Designing a nanobody against Rhodococcus jostii acylphosphatase

A phenylalanine projecting from a strand marked the site where a nanobody was modelled on its target, the acylphosphatase of Rhodococcus jostii. All structures and outcomes here are computed predictions, plausible but untested by experiment.

Target sequence: MERMTAWVHGFVQGVGFRWWTRARALELGLVGYAANQKDGRVLVIAEGPRDKLETLLTLLRSGDTPGAVDLVVEQWDSARGDLTGFVER

Starting nanobody: QVQLQESGGGLVQAGGSLRLSCAASGFSVSTYLMGWYRQAPGKEREFVAAINRRGSTKYADSVKGRFTISRDNAKNTVYLQMNSLKPEDTAVYYCAAKESGWGYSPTYWGQGTQVTVSS

Predicted complex (target, then binder):
């Protein structure tokens, strides 16, 4: 069980991106959240099996998201285990 | 100072075409994520199209196949070619710009240009 921290840059706020990310994460069995940042980015925190997290990362980069993703920067850690469900924040 | 000025809006009959322009100053359009949003009365601003530094484009589903975003780096201008216009395309169209890269990246907006599509 790992933790992905992904910073999503682009036209990604106010376009349904967090809702879409939540839907994809739930389909993958991941827990975490997607949160608008004051600087215009969306922060995606997800925990689960590494292969499912890599699938989510691929989807974020797929060009099939709402809005327009320019760049995704990810960081990997061990899961903290303090999250339940997947929510928009 | 980042400034964006839209032009090219107007009244057009359904099925018609318009080309919007967004003239930029204070930065190069070749190094920014550039895009178009629109806002109809009583509705939230919605994403329409974007073009990134590499020239890759993205469209909202509602306009895909009818609208084309492009840019002219020499004129520092971004365009939105709108074909097969429908009454539901009626809105104020806003140019948007966002510096690509790490860290803080606010969205800059133009003043908007009105597009009205009559049936």
């Amino acid at each position: 069980m790992e933790r992905m921290t992904a910073w999503v840059h682009g036209f990604v706020q106010g376009v349904g991106f967090r809702w879409w990310t939540r839907a994809r994460a739930l389909e993958l069995g991941l827990v975490g959240y997607a949160a608008n940042q004051k600087d215009g980015r969306v922060l995606v925190i997800a925990e689960g099996p590494r292969d499912k997290l890599e699938t989510l990362l691929t989807l974020l980069r797929s060009g099939d998201t709402p809005g327009a993703v320019d760049l995704v920067v990810e960081q990997w850690d061990s899961a903290r285990g303090d999250l339940t469900g997947f929510v928009e924040r | 100072q980042v400034q964006l000025q839209e032009s090219g809006g107007g009244l057009v009959q359904a099925g018609g075409s318009l080309r919007l322009s967004c003239a930029a100053s204070g930065f190069s359009v070749s190094t920014y994520l550039m895009g178009w949003y629109r806002q109809a009365p009583g509705k939230e601003r919605e994403f329409v199209a974007a073009i990134n530094r590499r020239g890759s484009t993205k469209y909202a589903d509602s306009v895909k196949g009818r609208f084309t975003i492009s840019r002219d780096n020499a004129k520092n201008t971004v365009y939105l070619q709108m074909n097969s216009l429908k009454p539901e395309d009626t809105a104020v169209y806003y140019c948007a710009a966002k510096e690509s890269g790490w860290g803080y990246s606010p969205t800059y907006w133009g003043q908007g240009t009105q597009v009205t599509v009559s049936s």

Numbering is sequential along each chain, not by an antibody scheme. The target's Phe11 lay among the binder's Leu33 (CDR1), Tyr37 and Phe47 (framework), Ala50 (CDR2), and Ala96 and Lys98 (CDR3). Each variant was made from, and compared with, the best design so far, called the working design.

The first edit, G101E, replaced a CDR3 glycine whose backbone hydrogen-bonded to the target's His9. With it, predicted binding came out weaker. The glutamate only grazed His9, and the lost bond may have outweighed a new salt bridge from binder Arg53 to target Asp70.

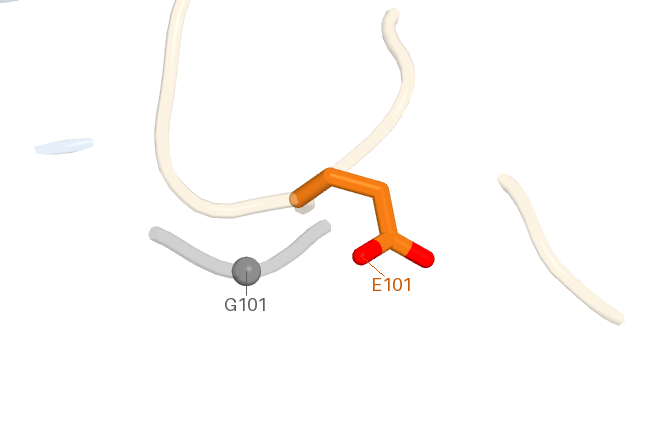
G101E, with the old side chain gray and the new one orange; target residues, blue in other close-ups, are too distant to appear. In every panel, a dashed line is a polar contact in that particular model; the description keeps to bonds found in a majority of the models.

K58S/A96F/S100Y changed CDR2's Lys58, which hydrogen-bonded to the target backbone at Thr65 and Gly67, along with Ala96, against target Phe11, and Ser100, bonded to target Asp70. Following these edits, the target was expected to be bound far worse. The nanobody could not be placed reliably, so lost bonds and crowding of Phe11 remained only possible causes.

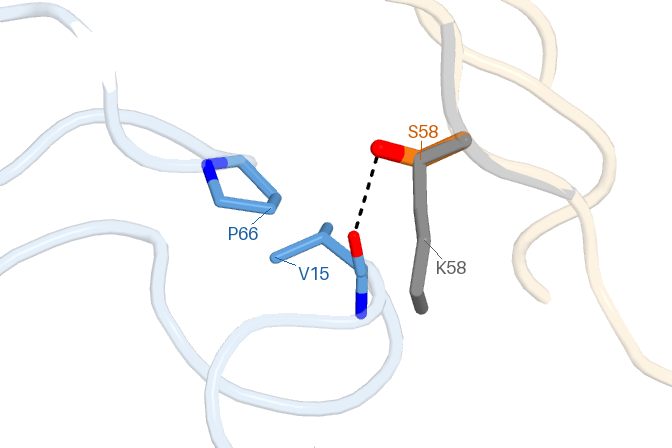
K58S near target Val15 and Pro66, with the old binder overlaid on the new pose.

K98F/W102D replaced the CDR3 lysine lying on target Gly10 and Phe11 and the tryptophan on target Val73. Basically, the pair pushed predicted binding far downward. No dependable binding geometry emerged to show which edit mattered.

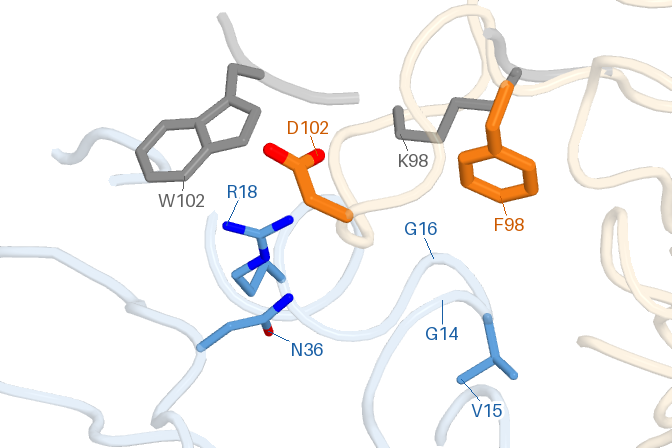
K98F/W102D near target Val15, Arg18 and Asn36, with the old binder overlaid on the new pose.

R53T/S100T altered a CDR2 arginine then without a lasting contact and the serine bonded to target Asp70. Computed binding came out about equal, and the edits were dropped. Thr100 only brushed Asp70, but the binder's Arg54 formed a salt bridge to it, perhaps compensating.

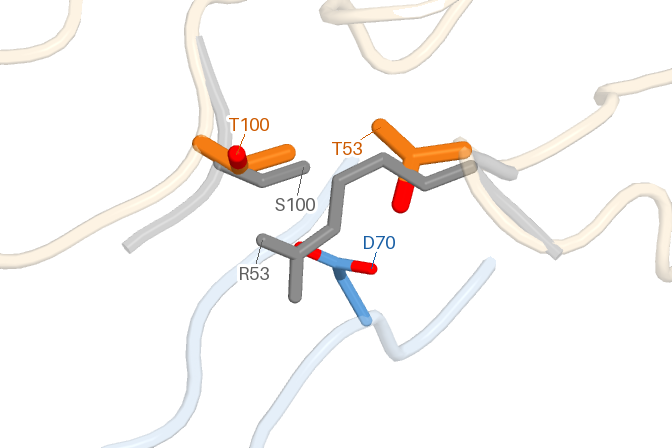
R53T/S100T with target Asp70.

G101T returned to the glycine bonded to target His9. The target was predicted to be bound about as well as before, and the working design stood. Threonine kept the backbone bond, so glycine was apparently not required for it.

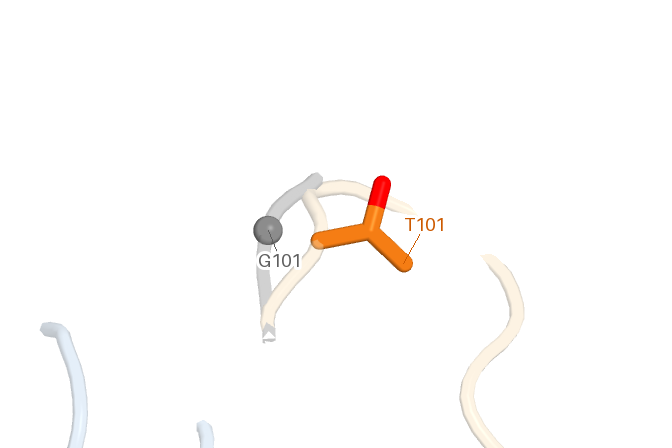
G101T, with no target residue near enough to draw.

K98L/G101T/W102S changed the CDR3 residues that met the target's Gly10, Phe11, His9 and Val73. Together they pushed modelled binding sharply downward. The nanobody's placement became uncertain, and since G101T alone had been tolerated, suspicion fell on the other edits or the combination.

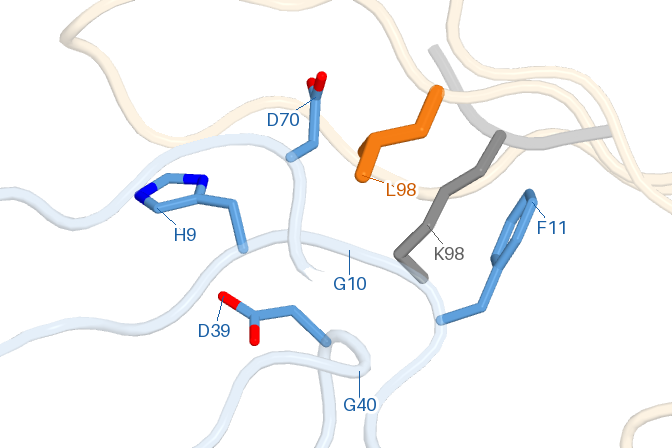
K98L among target His9, Gly10, Phe11 and Asp70.

K98L alone replaced the lysine on target Gly10 and Phe11. Predicted binding came out about level, and the edit was not kept. Leucine covered the same residues, although the binder lost contacts with target His9, Val15 and Val73. The lysine's charge thus seemed dispensable, and the preceding loss probably involved W102S or an interplay of edits.

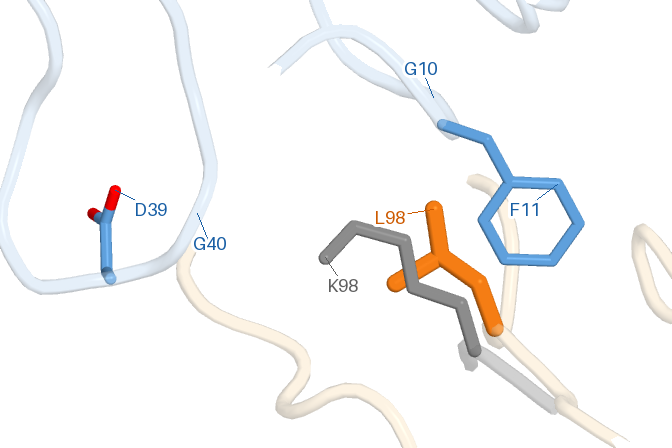
K98L beside target Gly10, Phe11, Asp39 and Gly40.

G101T/W102D changed the glycine at target His9 and the tryptophan on target Val73. Following these edits, the target was expected to be bound better, and this variant became the working design. Thr101 retained the backbone bond, while Asp102 lightly touched the target's His9, Arg41, Leu71 and Val73. As G101T alone was neutral, the aspartate probably supplied the gain, perhaps through attraction to the positive Arg41. That also made phenylalanine the likelier problem in K98F/W102D.

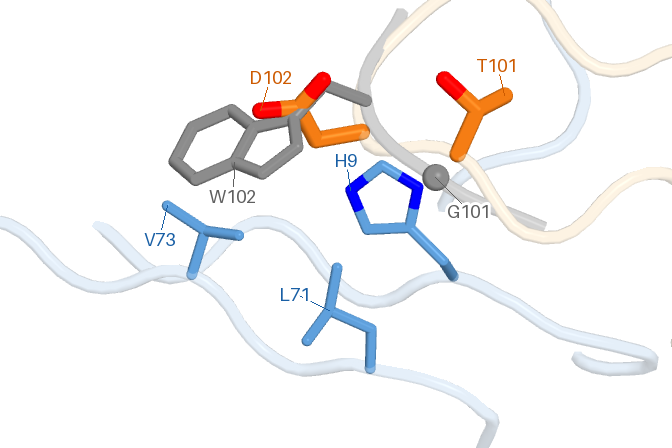
G101T/W102D with target His9, Leu71 and Val73.

D102Y/G103D replaced that lightly engaged aspartate and a neighboring glycine that skimmed target His9. The pair pushed predicted binding downward. Tyr102 settled on target Leu71 and Val73, while Asp103 hardly reached His9. The added packing may not have repaid moving the charge or losing a flexible glycine.

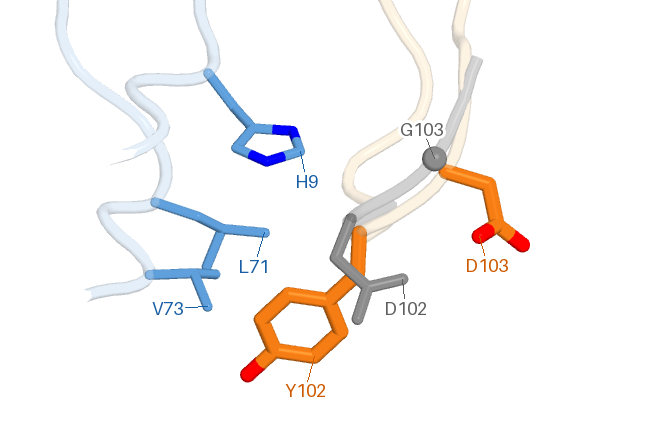
D102Y/G103D with target His9, Leu71 and Val73.

S28T/K98I/P106K changed the lysine on target Gly10 and Phe11, plus CDR1 and CDR3 residues with no persistent contact. Modelled binding came out stronger, and all three edits were carried forward. Only Ile98 touched the target steadily, in the lysine's place. The binder's Leu33 gained target Ala68 and Asp70, while Thr101 lost its bond to His9. A branched hydrocarbon plausibly suited the phenyl ring nearby, but no variant isolated its effect.

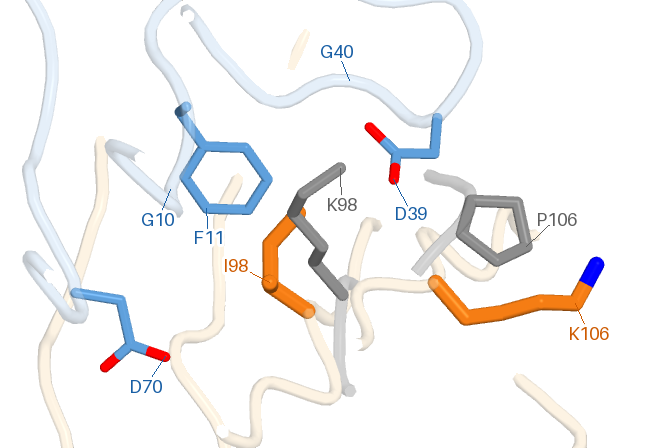
K98I/P106K with target Gly10, Phe11, Asp39 and Asp70.

A50V/K58T/T101Q altered the alanine against target Phe11, the lysine bonded to the target's Thr65 and Gly67, and a threonine grazing target His9 and Leu71. Afterward, the target was predicted to be bound far worse. No trustworthy arrangement was found. Losing the lysine's long reach, as in the K58S variant, was one possible reason.

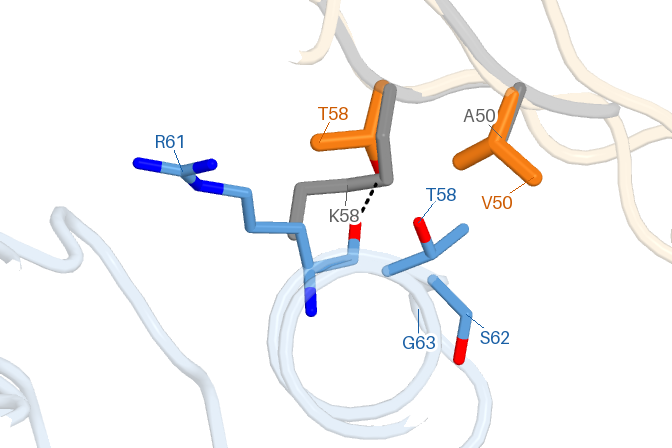
A50V/K58T near target Arg61, Ser62 and Gly63, with the old binder overlaid on the new pose.

R54G removed a CDR2 side chain that had no regular partner on the target. It pushed computed binding upward and joined the working design. Glycine had no such partner either, so the contacts did not explain the gain.

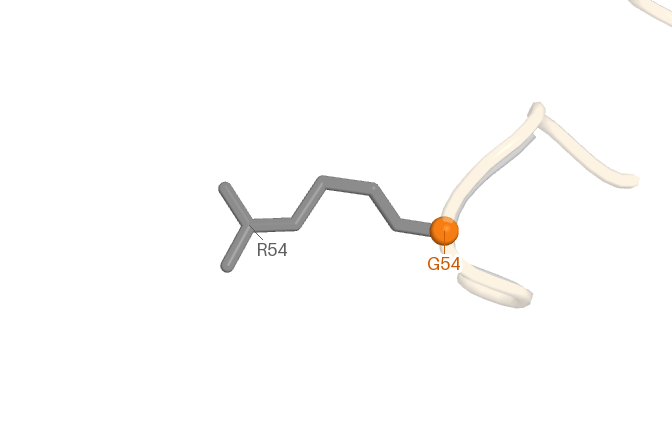
R54G, with no target residue near enough to draw.

Y32W/R53T/I98K changed a CDR1 tyrosine without steady contacts, Arg53, by now salt-bridged to target Asp70, and the isoleucine on target Gly10 and Phe11. Predicted binding came out far weaker. Lys98 kept that packing and Trp32 added none, but the salt bridge vanished, binder Leu33 left target Ala68 and Asp70, and binder Phe47 left Phe11. These losses probably acted together.

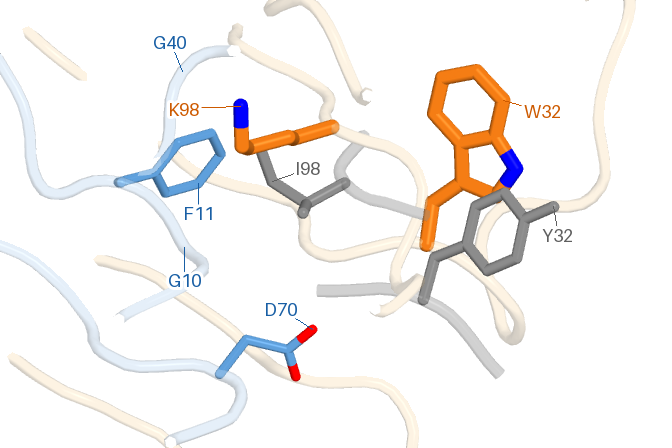
Y32W/I98K with target Gly10, Phe11 and Asp70.

I98R/D102S replaced the same isoleucine and the aspartate, which now rested on target Val73. The target was then expected to be bound worse. Both new residues preserved the packing, and arginine added hydrogen bonds to the target backbone at Gly10 and Asp39. However, the binder's Ser100 lost its hold on target His9, Asp70 and Leu71, which may have cost more.

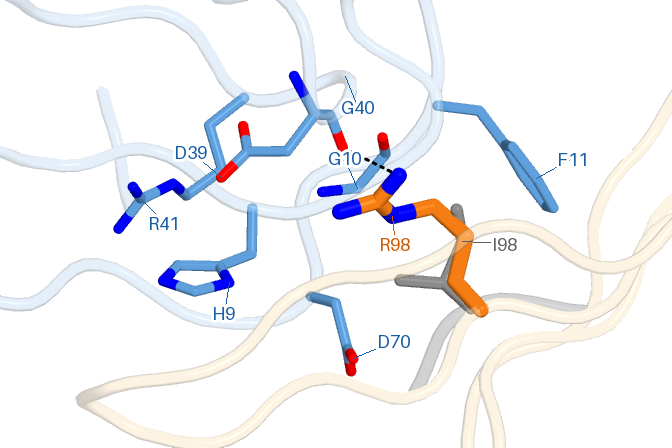
I98R among target Gly10, Phe11, Asp39 and Asp70.

S100Y/Y104H/S105W changed the serine bonded to target His9 and Asp70, a tyrosine whose backbone bonded to His9, and a serine against target Arg41. These edits pushed predicted binding steeply downward. The model settled on no reliable complex, possibly because large rings did not fit where the serines had been.

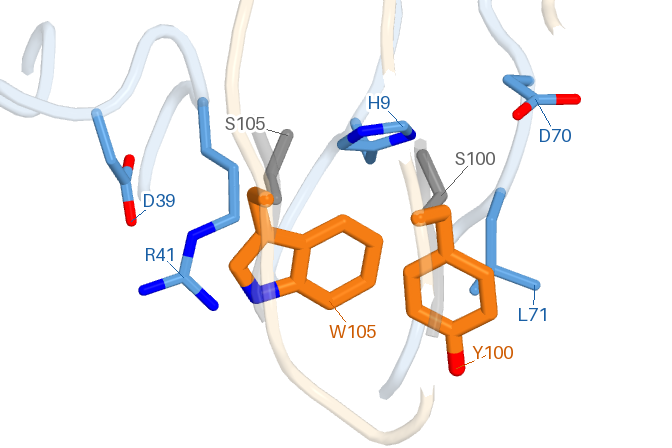
S100Y/S105W with target His9, Arg41 and Asp70.

S105Q lengthened the CDR3 side chain lying against target Arg41. Computed binding came out about equal, so serine stayed. Gln105 still met Arg41 and hydrogen-bonded to target Gly10 and Asp39, but the binder's Ser100 and Tyr104 lost their bonds to His9, apparently an even trade.

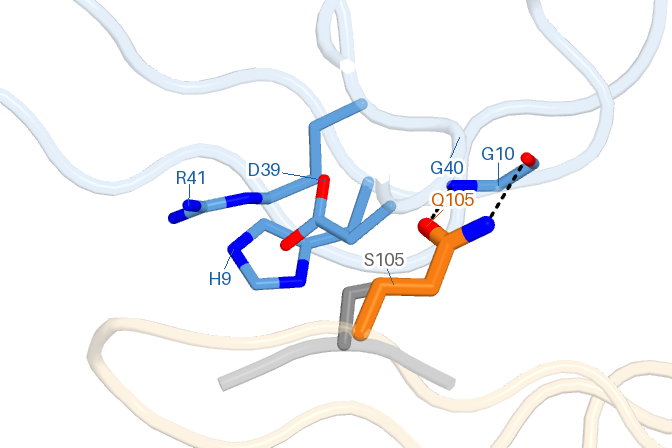
S105Q with target His9, Gly10, Asp39 and Arg41.

R53S/I98F replaced the arginine paired with target Asp70 and the isoleucine on target Gly10 and Phe11. Following these edits, the target was predicted to be bound far worse. The nanobody's position was too uncertain to read, but the missing charge and the bulky ring were both plausible causes.

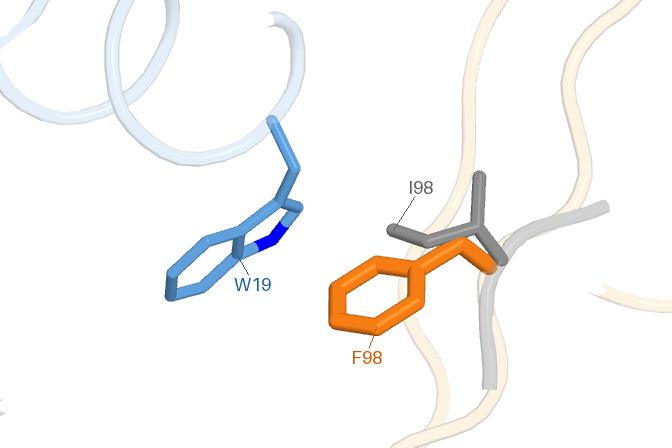
I98F near target Trp19, with the old binder overlaid on the new pose.

The best design overall carried S28T/R54G/K98I/G101T/W102D/P106K and was predicted to bind far better than the starting nanobody, with a confidently modelled interface.

Final sequence: QVQLQESGGGLVQAGGSLRLSCAASGFTVSTYLMGWYRQAPGKEREFVAAINRGGSTKYADSVKGRFTISRDNAKNTVYLQMNSLKPEDTAVYYCAAIESTDGYSKTYWGQGTQVTVSS

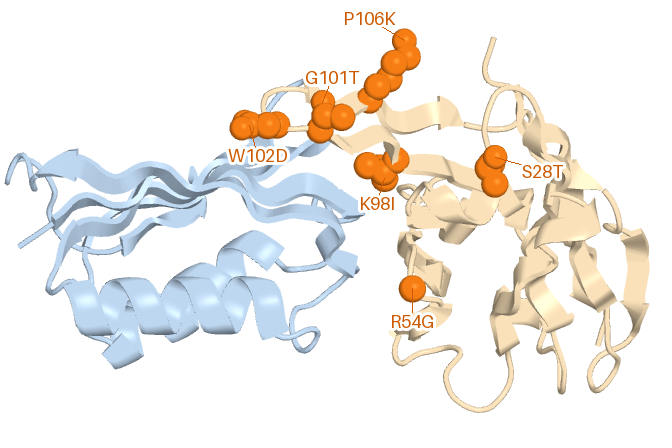
The final complex, with the target pale blue, the binder pale orange and side chains differing from the start as orange spheres.

The predictions favored a hydrophobic pocket for the target's Phe11, built from the binder's Leu33, aromatic Tyr37 and Phe47, small Ala50 and Ala96, and aliphatic Ile98. Around it they favored polar anchors: Lys58 reaching the target backbone at Gly63, Thr65 and Gly67, Arg53 pairing with target Asp70, and a small hydroxyl-bearing Ser100 bonding to target His9 and Asp70. They also preferred aspartate at binder position 102, beside Thr101, and glycine at 54.

Variants that shortened Lys58, removed Arg53 once its salt bridge had formed, or put aromatic rings at binder positions 96, 98, 100 or 105 were all predicted to bind far worse, although each carried other edits too. Glutamate at 101 was disfavored on its own, and new CDR3 hydrogen bonds brought no predicted gain when existing ones to the target's His9 were given up.